This site on MepB, a protein from Enterobacterales, posed a problem of mixed chemistry. Aromatic and aliphatic side chains lay among lysines, arginines and glutamates, so a binder had to cover nonpolar surface while compensating any charges it took out of water.

The target sequence was: MLGNSKDVEGAWFADPAKGSIPIQLSDIINDVLLPAGVSITEPQREAESGEYGACQFEVEGKRVLFRVANTTPTKLGQFVTMWKRPCVHDEIMPIDFDDGIEFVLVSVFDHTHRGIFIFSRHVLAKKGVMSVKGKEGKRAIRVYAPWVKPIVKQAITTQRWQLQYFISASSGEVNVKKLKELLALDYCVKGHTLTMDSLF

The starting minibinder, 75 residues long, was: MTKEEIEREHRENLREAGEKFVAEVRAALNDGRLGGAKLAAELYAISRRYTVRVEIAKAELENDLNELAIEEALQ

All the structures and binding effects described here came from computation, with no experimental measurement.

The first design changed binder glutamate 55 to phenylalanine, on helix 2, where the glutamate had rested against target Ile92. Relative to the starting sequence, the change seemed to disfavor the modelled complex. No reliable binding geometry emerged, so I could only suspect that the ring was too bulky or that the lost charge mattered.

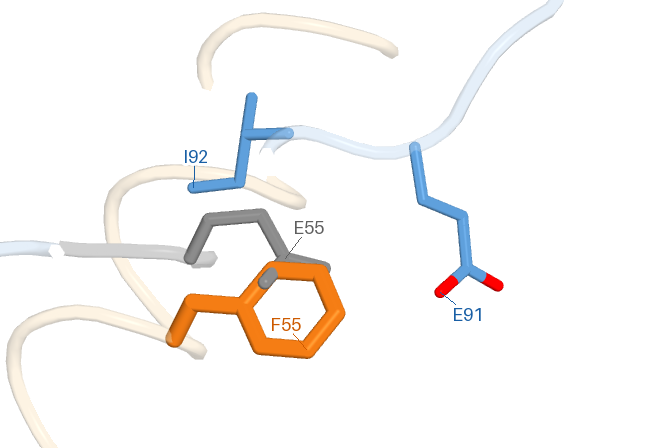
Binder glutamate 55 (gray) to phenylalanine (orange), with target Glu91 and Ile92 (blue). Only one of the repeated predictions is pictured each time, with dashes for its possible hydrogen bonds; some don't hold up in repeat predictions, and the text doesn't count them.

Again from the start, binder glutamate 9 went to leucine and glutamate 60 to tryptophan. Glu9, on helix 1, had hydrogen-bonded to target Thr74, while Glu60, on helix 2, lay against target Phe79 and paired with Arg142. Once both were in the sequence, predicted affinity was far lower. The binder could not be placed with confidence, and neither change could be blamed alone.

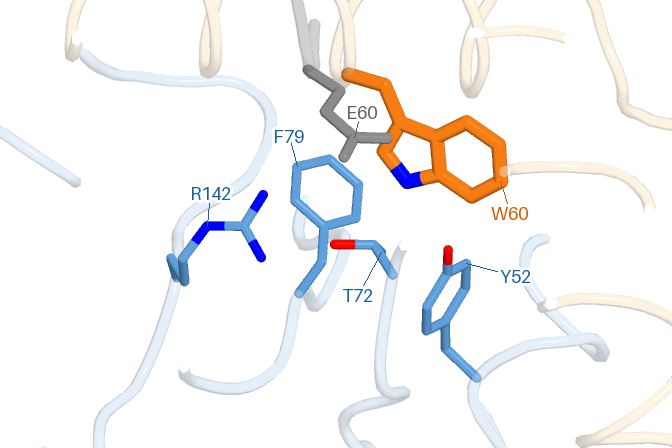
Binder glutamate 60 to tryptophan, with target Tyr52, Thr72, Phe79 and Arg142.

Next came binder aspartate 64 to glycine, at a helix 2 position that had formed salt bridges with target Lys75 and Arg142. This was predicted to render the binder much less potent than the running best. The docking was uncertain, but glycine plausibly cost both a carboxylate between two cations and some helical stability.

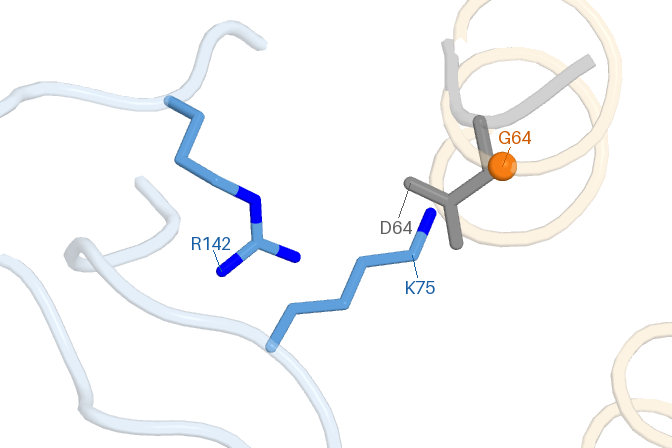
Binder aspartate 64 to glycine, with target Lys75 and Arg142.

Binder arginine 48 was changed to proline, earlier in helix 2. The arginine had paired with target Glu48, hydrogen-bonded to the Val88 backbone and leaned on the like-charged Arg85. Computed complex formation seemed essentially unaffected, and the start remained the running best. Pro48 made no lasting contact, and binder Ile56 left target Phe79 and Thr81. Perhaps repulsion had been offsetting the arginine's attractions.

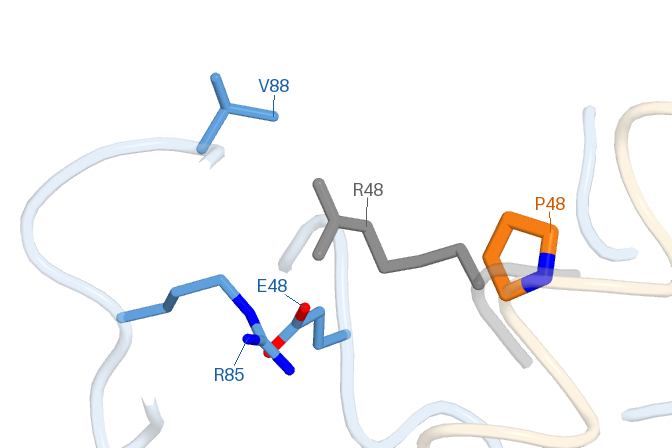
Binder arginine 48 to proline, with target Glu48, Arg85 and Val88.

Another design changed binder isoleucine 56 to threonine, where helix 2 had pressed on target Phe79 and Thr81. With threonine in place, predicted affinity was far higher, and this became the running best. Thr56 lay against target Tyr52 instead. Binder Glu55 gained a salt bridge to target Arg85, and binder Asn63 and Leu74 reached target Phe79 and Gln154, respectively, while binder Arg48 stopped leaning on target Arg85. The smaller, more polar side chain probably let the helix settle better along its length.

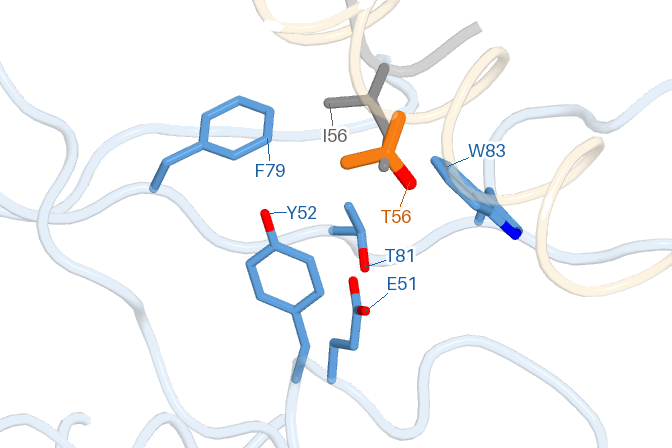
Binder isoleucine 56 to threonine, with target Glu51, Tyr52, Phe79, Thr81 and Trp83.

With Thr56 carried forward, binder isoleucine 70, which touched target Gln154 from late in helix 2, went to glutamine. The binder was predicted to be about equally potent, and the change was not kept. Gln70 met the same residue, suggesting that this contact did not require a hydrophobic side chain.

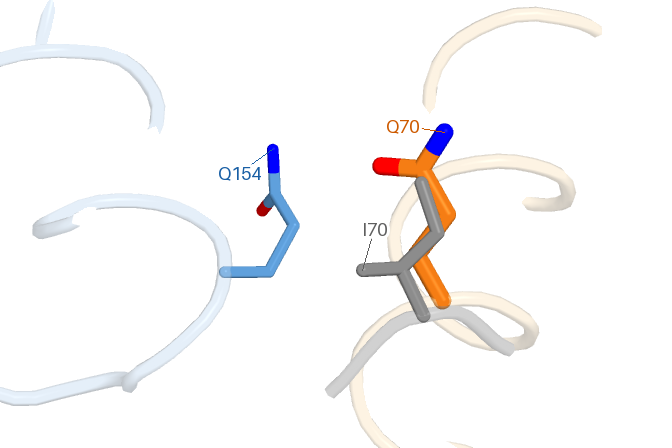
Binder isoleucine 70 to glutamine, with target Gln154.

Binder methionine 1 to histidine came together with glutamate 67 to tyrosine. Met1, in the terminal loop, had touched target Thr74 and Lys75; Glu67, on helix 2, had paired with target Lys75 and Arg142 and contacted Gln154. Relative to the running best, the pair seemed to strongly disfavor the modelled complex. No dependable arrangement was found. Losing an acid beside the basic residues was a plausible cause, though it was not isolated.

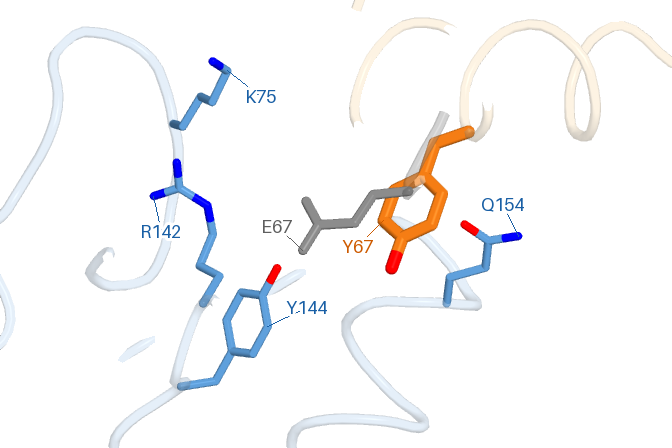
Binder glutamate 67 to tyrosine, with target Lys75, Arg142, Tyr144 and Gln154.

Binder glutamate 60 to histidine was combined with glutamate 71 to proline. Glu60 had engaged target Phe79 and Arg142, while Glu71, near the end of helix 2, had touched target Val152 and Lys153 and hydrogen-bonded to the backbone of Lys153 and Gln154. With both present, expected affinity was far lower. His60 kept only Phe79, Pro71 had no stable partner, and the salt bridges from binder Arg53 and Glu55 disappeared. Proline could not replace the carboxylate's hydrogen bonds and may have distorted the helix, although histidine could also have contributed.

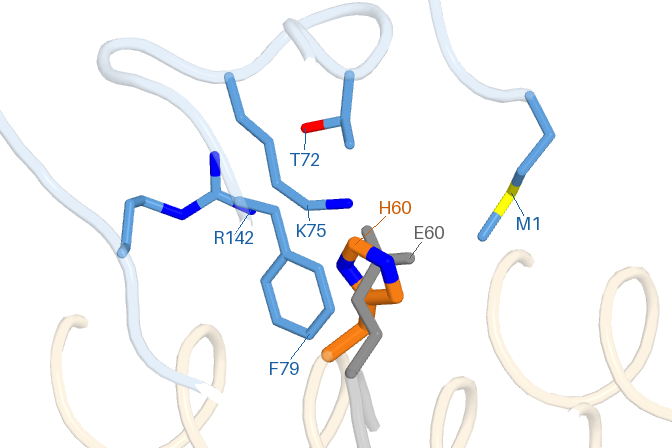
Binder glutamate 60 to histidine, with target Thr72, Lys75, Phe79 and Arg142.

The next design changed binder aspartate 64 to isoleucine and leucine 74 to glutamate. Asp64 had bridged target Lys75 and Arg142, and Leu74, at the tip of helix 2, had rested on target Lys153 and Gln154. Together the changes were predicted to make the binder far less potent. There was no trustworthy structure to inspect, but the result echoed the earlier removal of Asp64, leaving the share of Glu74 unknown.

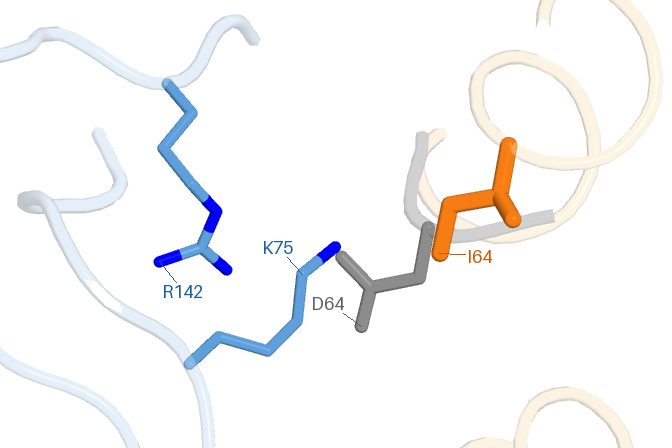
Binder aspartate 64 to isoleucine, with target Lys75 and Arg142.

Binder glutamate 60 then went to alanine and glutamate 71 to valine, replacing the acids that faced target Phe79 and Arg142 and the stretch from Val152 to Gln154. Against the running best, this seemed to greatly disfavor computed complex formation. Ala60 still touched Phe79, but Val71 only grazed Gln154. The binder shifted, its Thr56 moving from target Tyr52 back to Phe79 and Thr81. Losing the hydrogen bonds to the target backbone may have released the helix, though the changes were not separated.

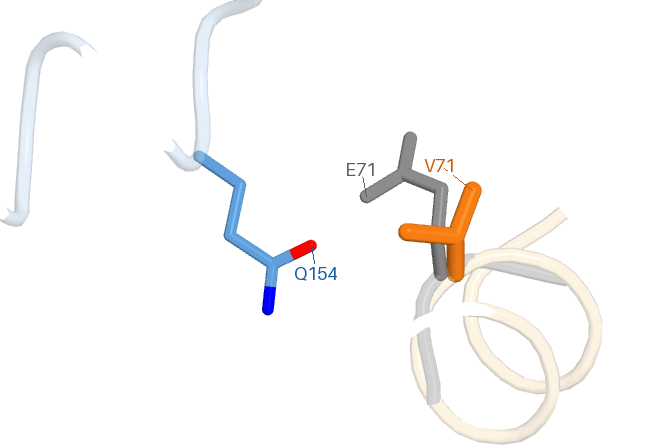
Binder glutamate 71 to valine, with target Gln154 and the old binder superimposed on the new pose.

Binder arginine 53, which reached from helix 2 to pair with target Glu51, was changed to proline. Once proline was in the sequence, predicted affinity was much lower. Pro53 held no persistent contact, and target Arg85 traded its salt bridge with binder Glu55 for a hydrogen bond with binder Thr51. Either the lost ion pairs or strain in the helix could have been responsible.

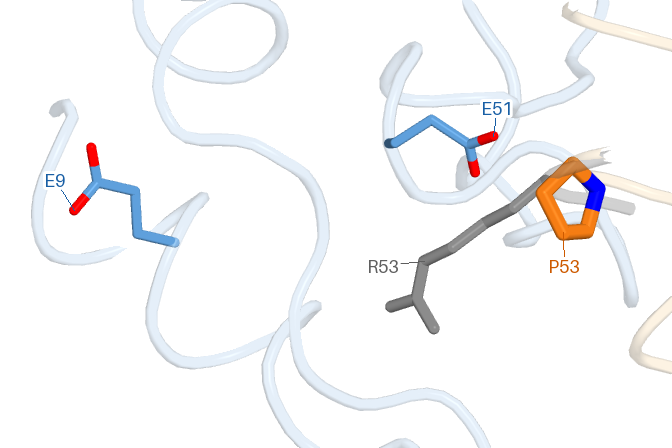
Binder arginine 53 to proline, with target Glu9 and Glu51.

Binder glutamate 55 to glutamine was paired with asparagine 63 to tyrosine, both on helix 2. Glu55 had engaged target Arg85 and Ile92, and Asn63 had touched target Phe79. The changes were expected to leave the binder less potent than the running best. Gln55 kept Ile92 without the salt bridge, and Tyr63 reached target Lys138, Ile141 and Arg142. Target Lys75 also exchanged binder Glu67 for Glu60. The new contacts apparently did not repay what was lost.

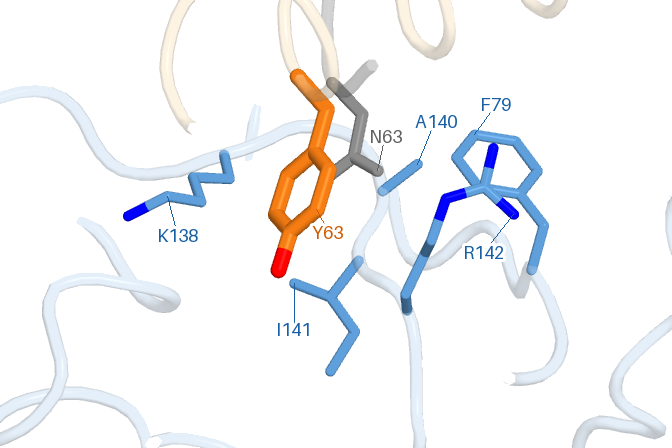
Binder asparagine 63 to tyrosine, with target Phe79, Lys138, Ile141 and Arg142.

Binder glutamate 9 to valine came with glutamate 55 to aspartate. Glu9 had hydrogen-bonded to target Thr74, and Glu55 had met target Arg85 and Ile92. Relative to the running best, the pair seemed to favor the modelled complex, and both changes were carried forward. Val9 rested on Thr74. Asp55 kept both partners and added target Trp83, despite lying near the like-charged Glu91. Binder Glu62 gained a salt bridge to target Arg139, and binder Arg48 settled on target Val88. The shorter acid may have allowed a closer fit, but neither change could take sole credit.

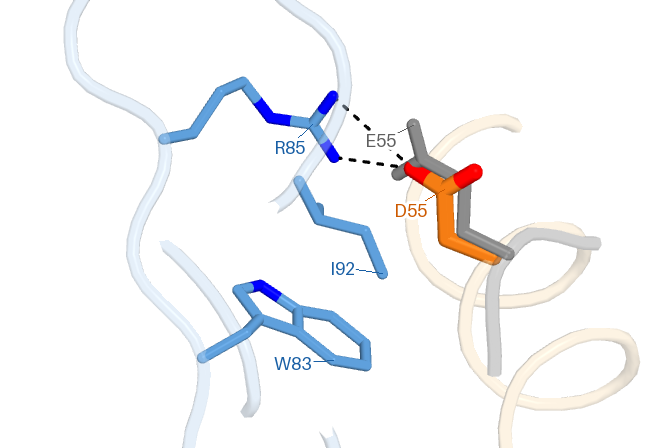
Binder glutamate 55 to aspartate, with target Trp83, Arg85 and Ile92.

On that background, binder glutamate 60 went to methionine. By now the glutamate touched target Phe79 without pairing with Arg142. With methionine in place, computed affinity was about unchanged, and the running best stood. Met60 contacted target Thr72 and Phe79, while binder Asn63 left that ring and binder Asp64 lost its bridge to target Lys75. A charge at position 60 appeared dispensable here.

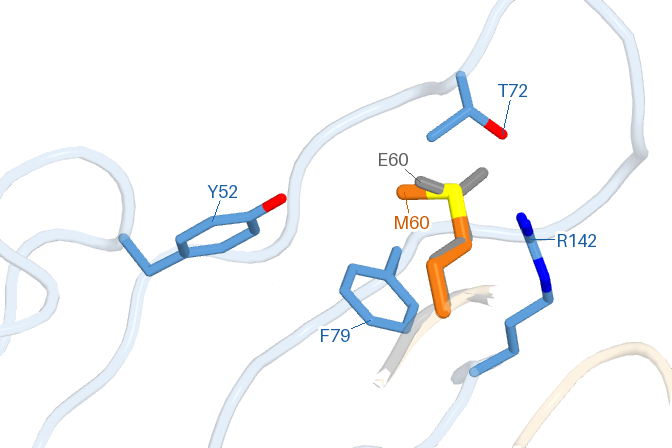
Binder glutamate 60 to methionine, with target Tyr52, Thr72, Phe79 and Arg142.

Binder glutamate 71, lying on target Val152 and hydrogen-bonded to the backbone of Lys153 and Gln154, was changed to aspartate. This was predicted to leave the binder about as potent, and glutamate stayed. Asp71 touched Val152 and Gln154 and kept the backbone bond to Gln154. A shorter carboxylate could presumably still satisfy exposed backbone at the start of that target helix.

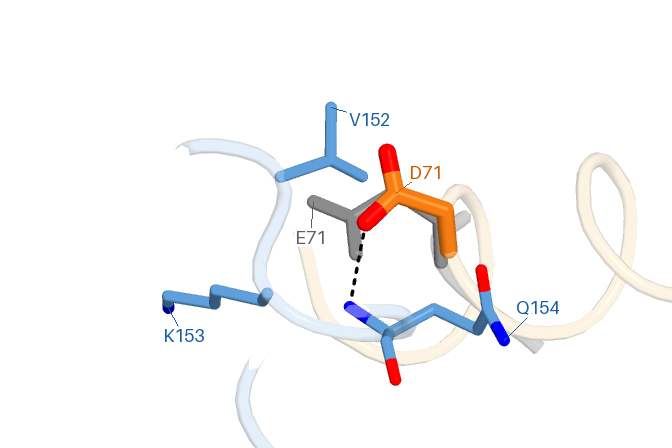
Binder glutamate 71 to aspartate, with target Val152, Lys153 and Gln154.

Binder arginine 48 to methionine was combined with aspartate 64 to glutamate. Arg48 had paired with target Glu48 and touched Val88, close to Arg85, and Asp64 had bridged target Lys75 and Arg142. Compared with the running best, the pair seemed to strongly disfavor predicted complex formation. Yet Met48 kept Val88 and Glu64 kept both bridges, so the contacts did not explain so large a loss. The earlier tolerance of proline at 48 pointed tentatively to the extra length at 64.

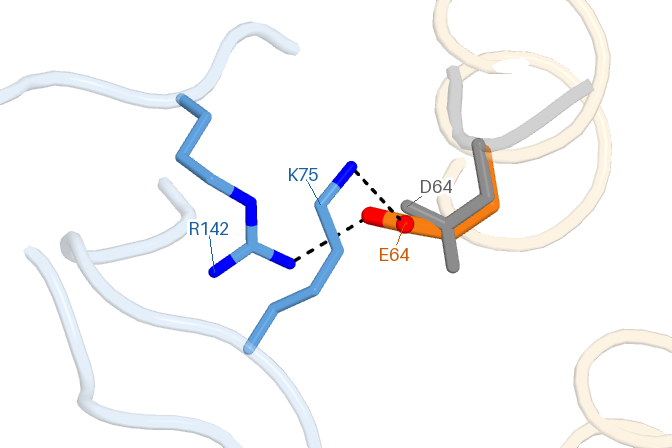
Binder aspartate 64 to glutamate, with target Lys75 and Arg142.

Binder alanine 59 to isoleucine came with glutamate 67 to histidine. Ala59, on helix 2, had just brushed target Phe79, Trp83, Arg139 and Ala140, while Glu67 had paired with target Lys75 and touched Gln154. Once both were in the sequence, expected affinity was far lower. No convincing placement emerged; crowding at 59 and the lost charge at 67 were both possible causes.

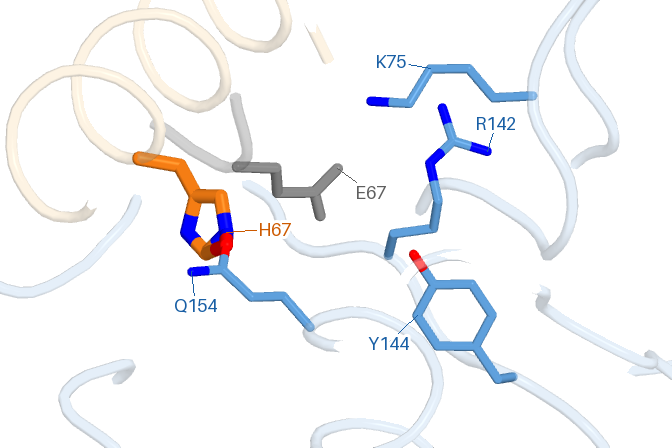
Binder glutamate 67 to histidine, with target Lys75, Arg142, Tyr144 and Gln154.

The best design overall combined binder glutamate 9 to valine, glutamate 55 to aspartate and isoleucine 56 to threonine. It was predicted to bind far better than the start, with a confidently modelled interface.

Its sequence was: MTKEEIERVHRENLREAGEKFVAEVRAALNDGRLGGAKLAAELYAISRRYTVRVDTAKAELENDLNELAIEEALQ

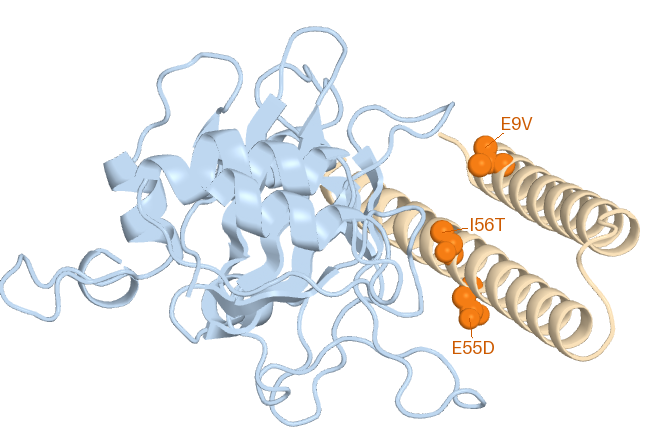
The whole final complex, with the target pale blue, the binder pale orange and the side chains that differ from the start as orange spheres.

The predictions favored an interface carried by binder helix 2, with acids facing the target's basic residues. Aspartate at 64, between target Lys75 and Arg142, was the clearest case. Designs also fared better with glutamate at 67 and an acid at 71 against the backbone around target Gln154, although those charges were only removed alongside other changes. Either acid served at 71.

Earlier in the helix, the predictions strongly favored threonine over isoleucine at 56, beside target Tyr52. They also favored arginine over proline at 53, facing target Glu51, and an acid at 55 for target Arg85, best as aspartate together with binder Val9. Binder positions 48, 60 and 70 each tolerated a lone substitution without gain. The changes to avoid were glycine at 64, proline at 53 and phenylalanine at 55 and, on the weaker evidence of paired changes, larger side chains at 59, 63 or 64 and loss of the acid at 67 or 71.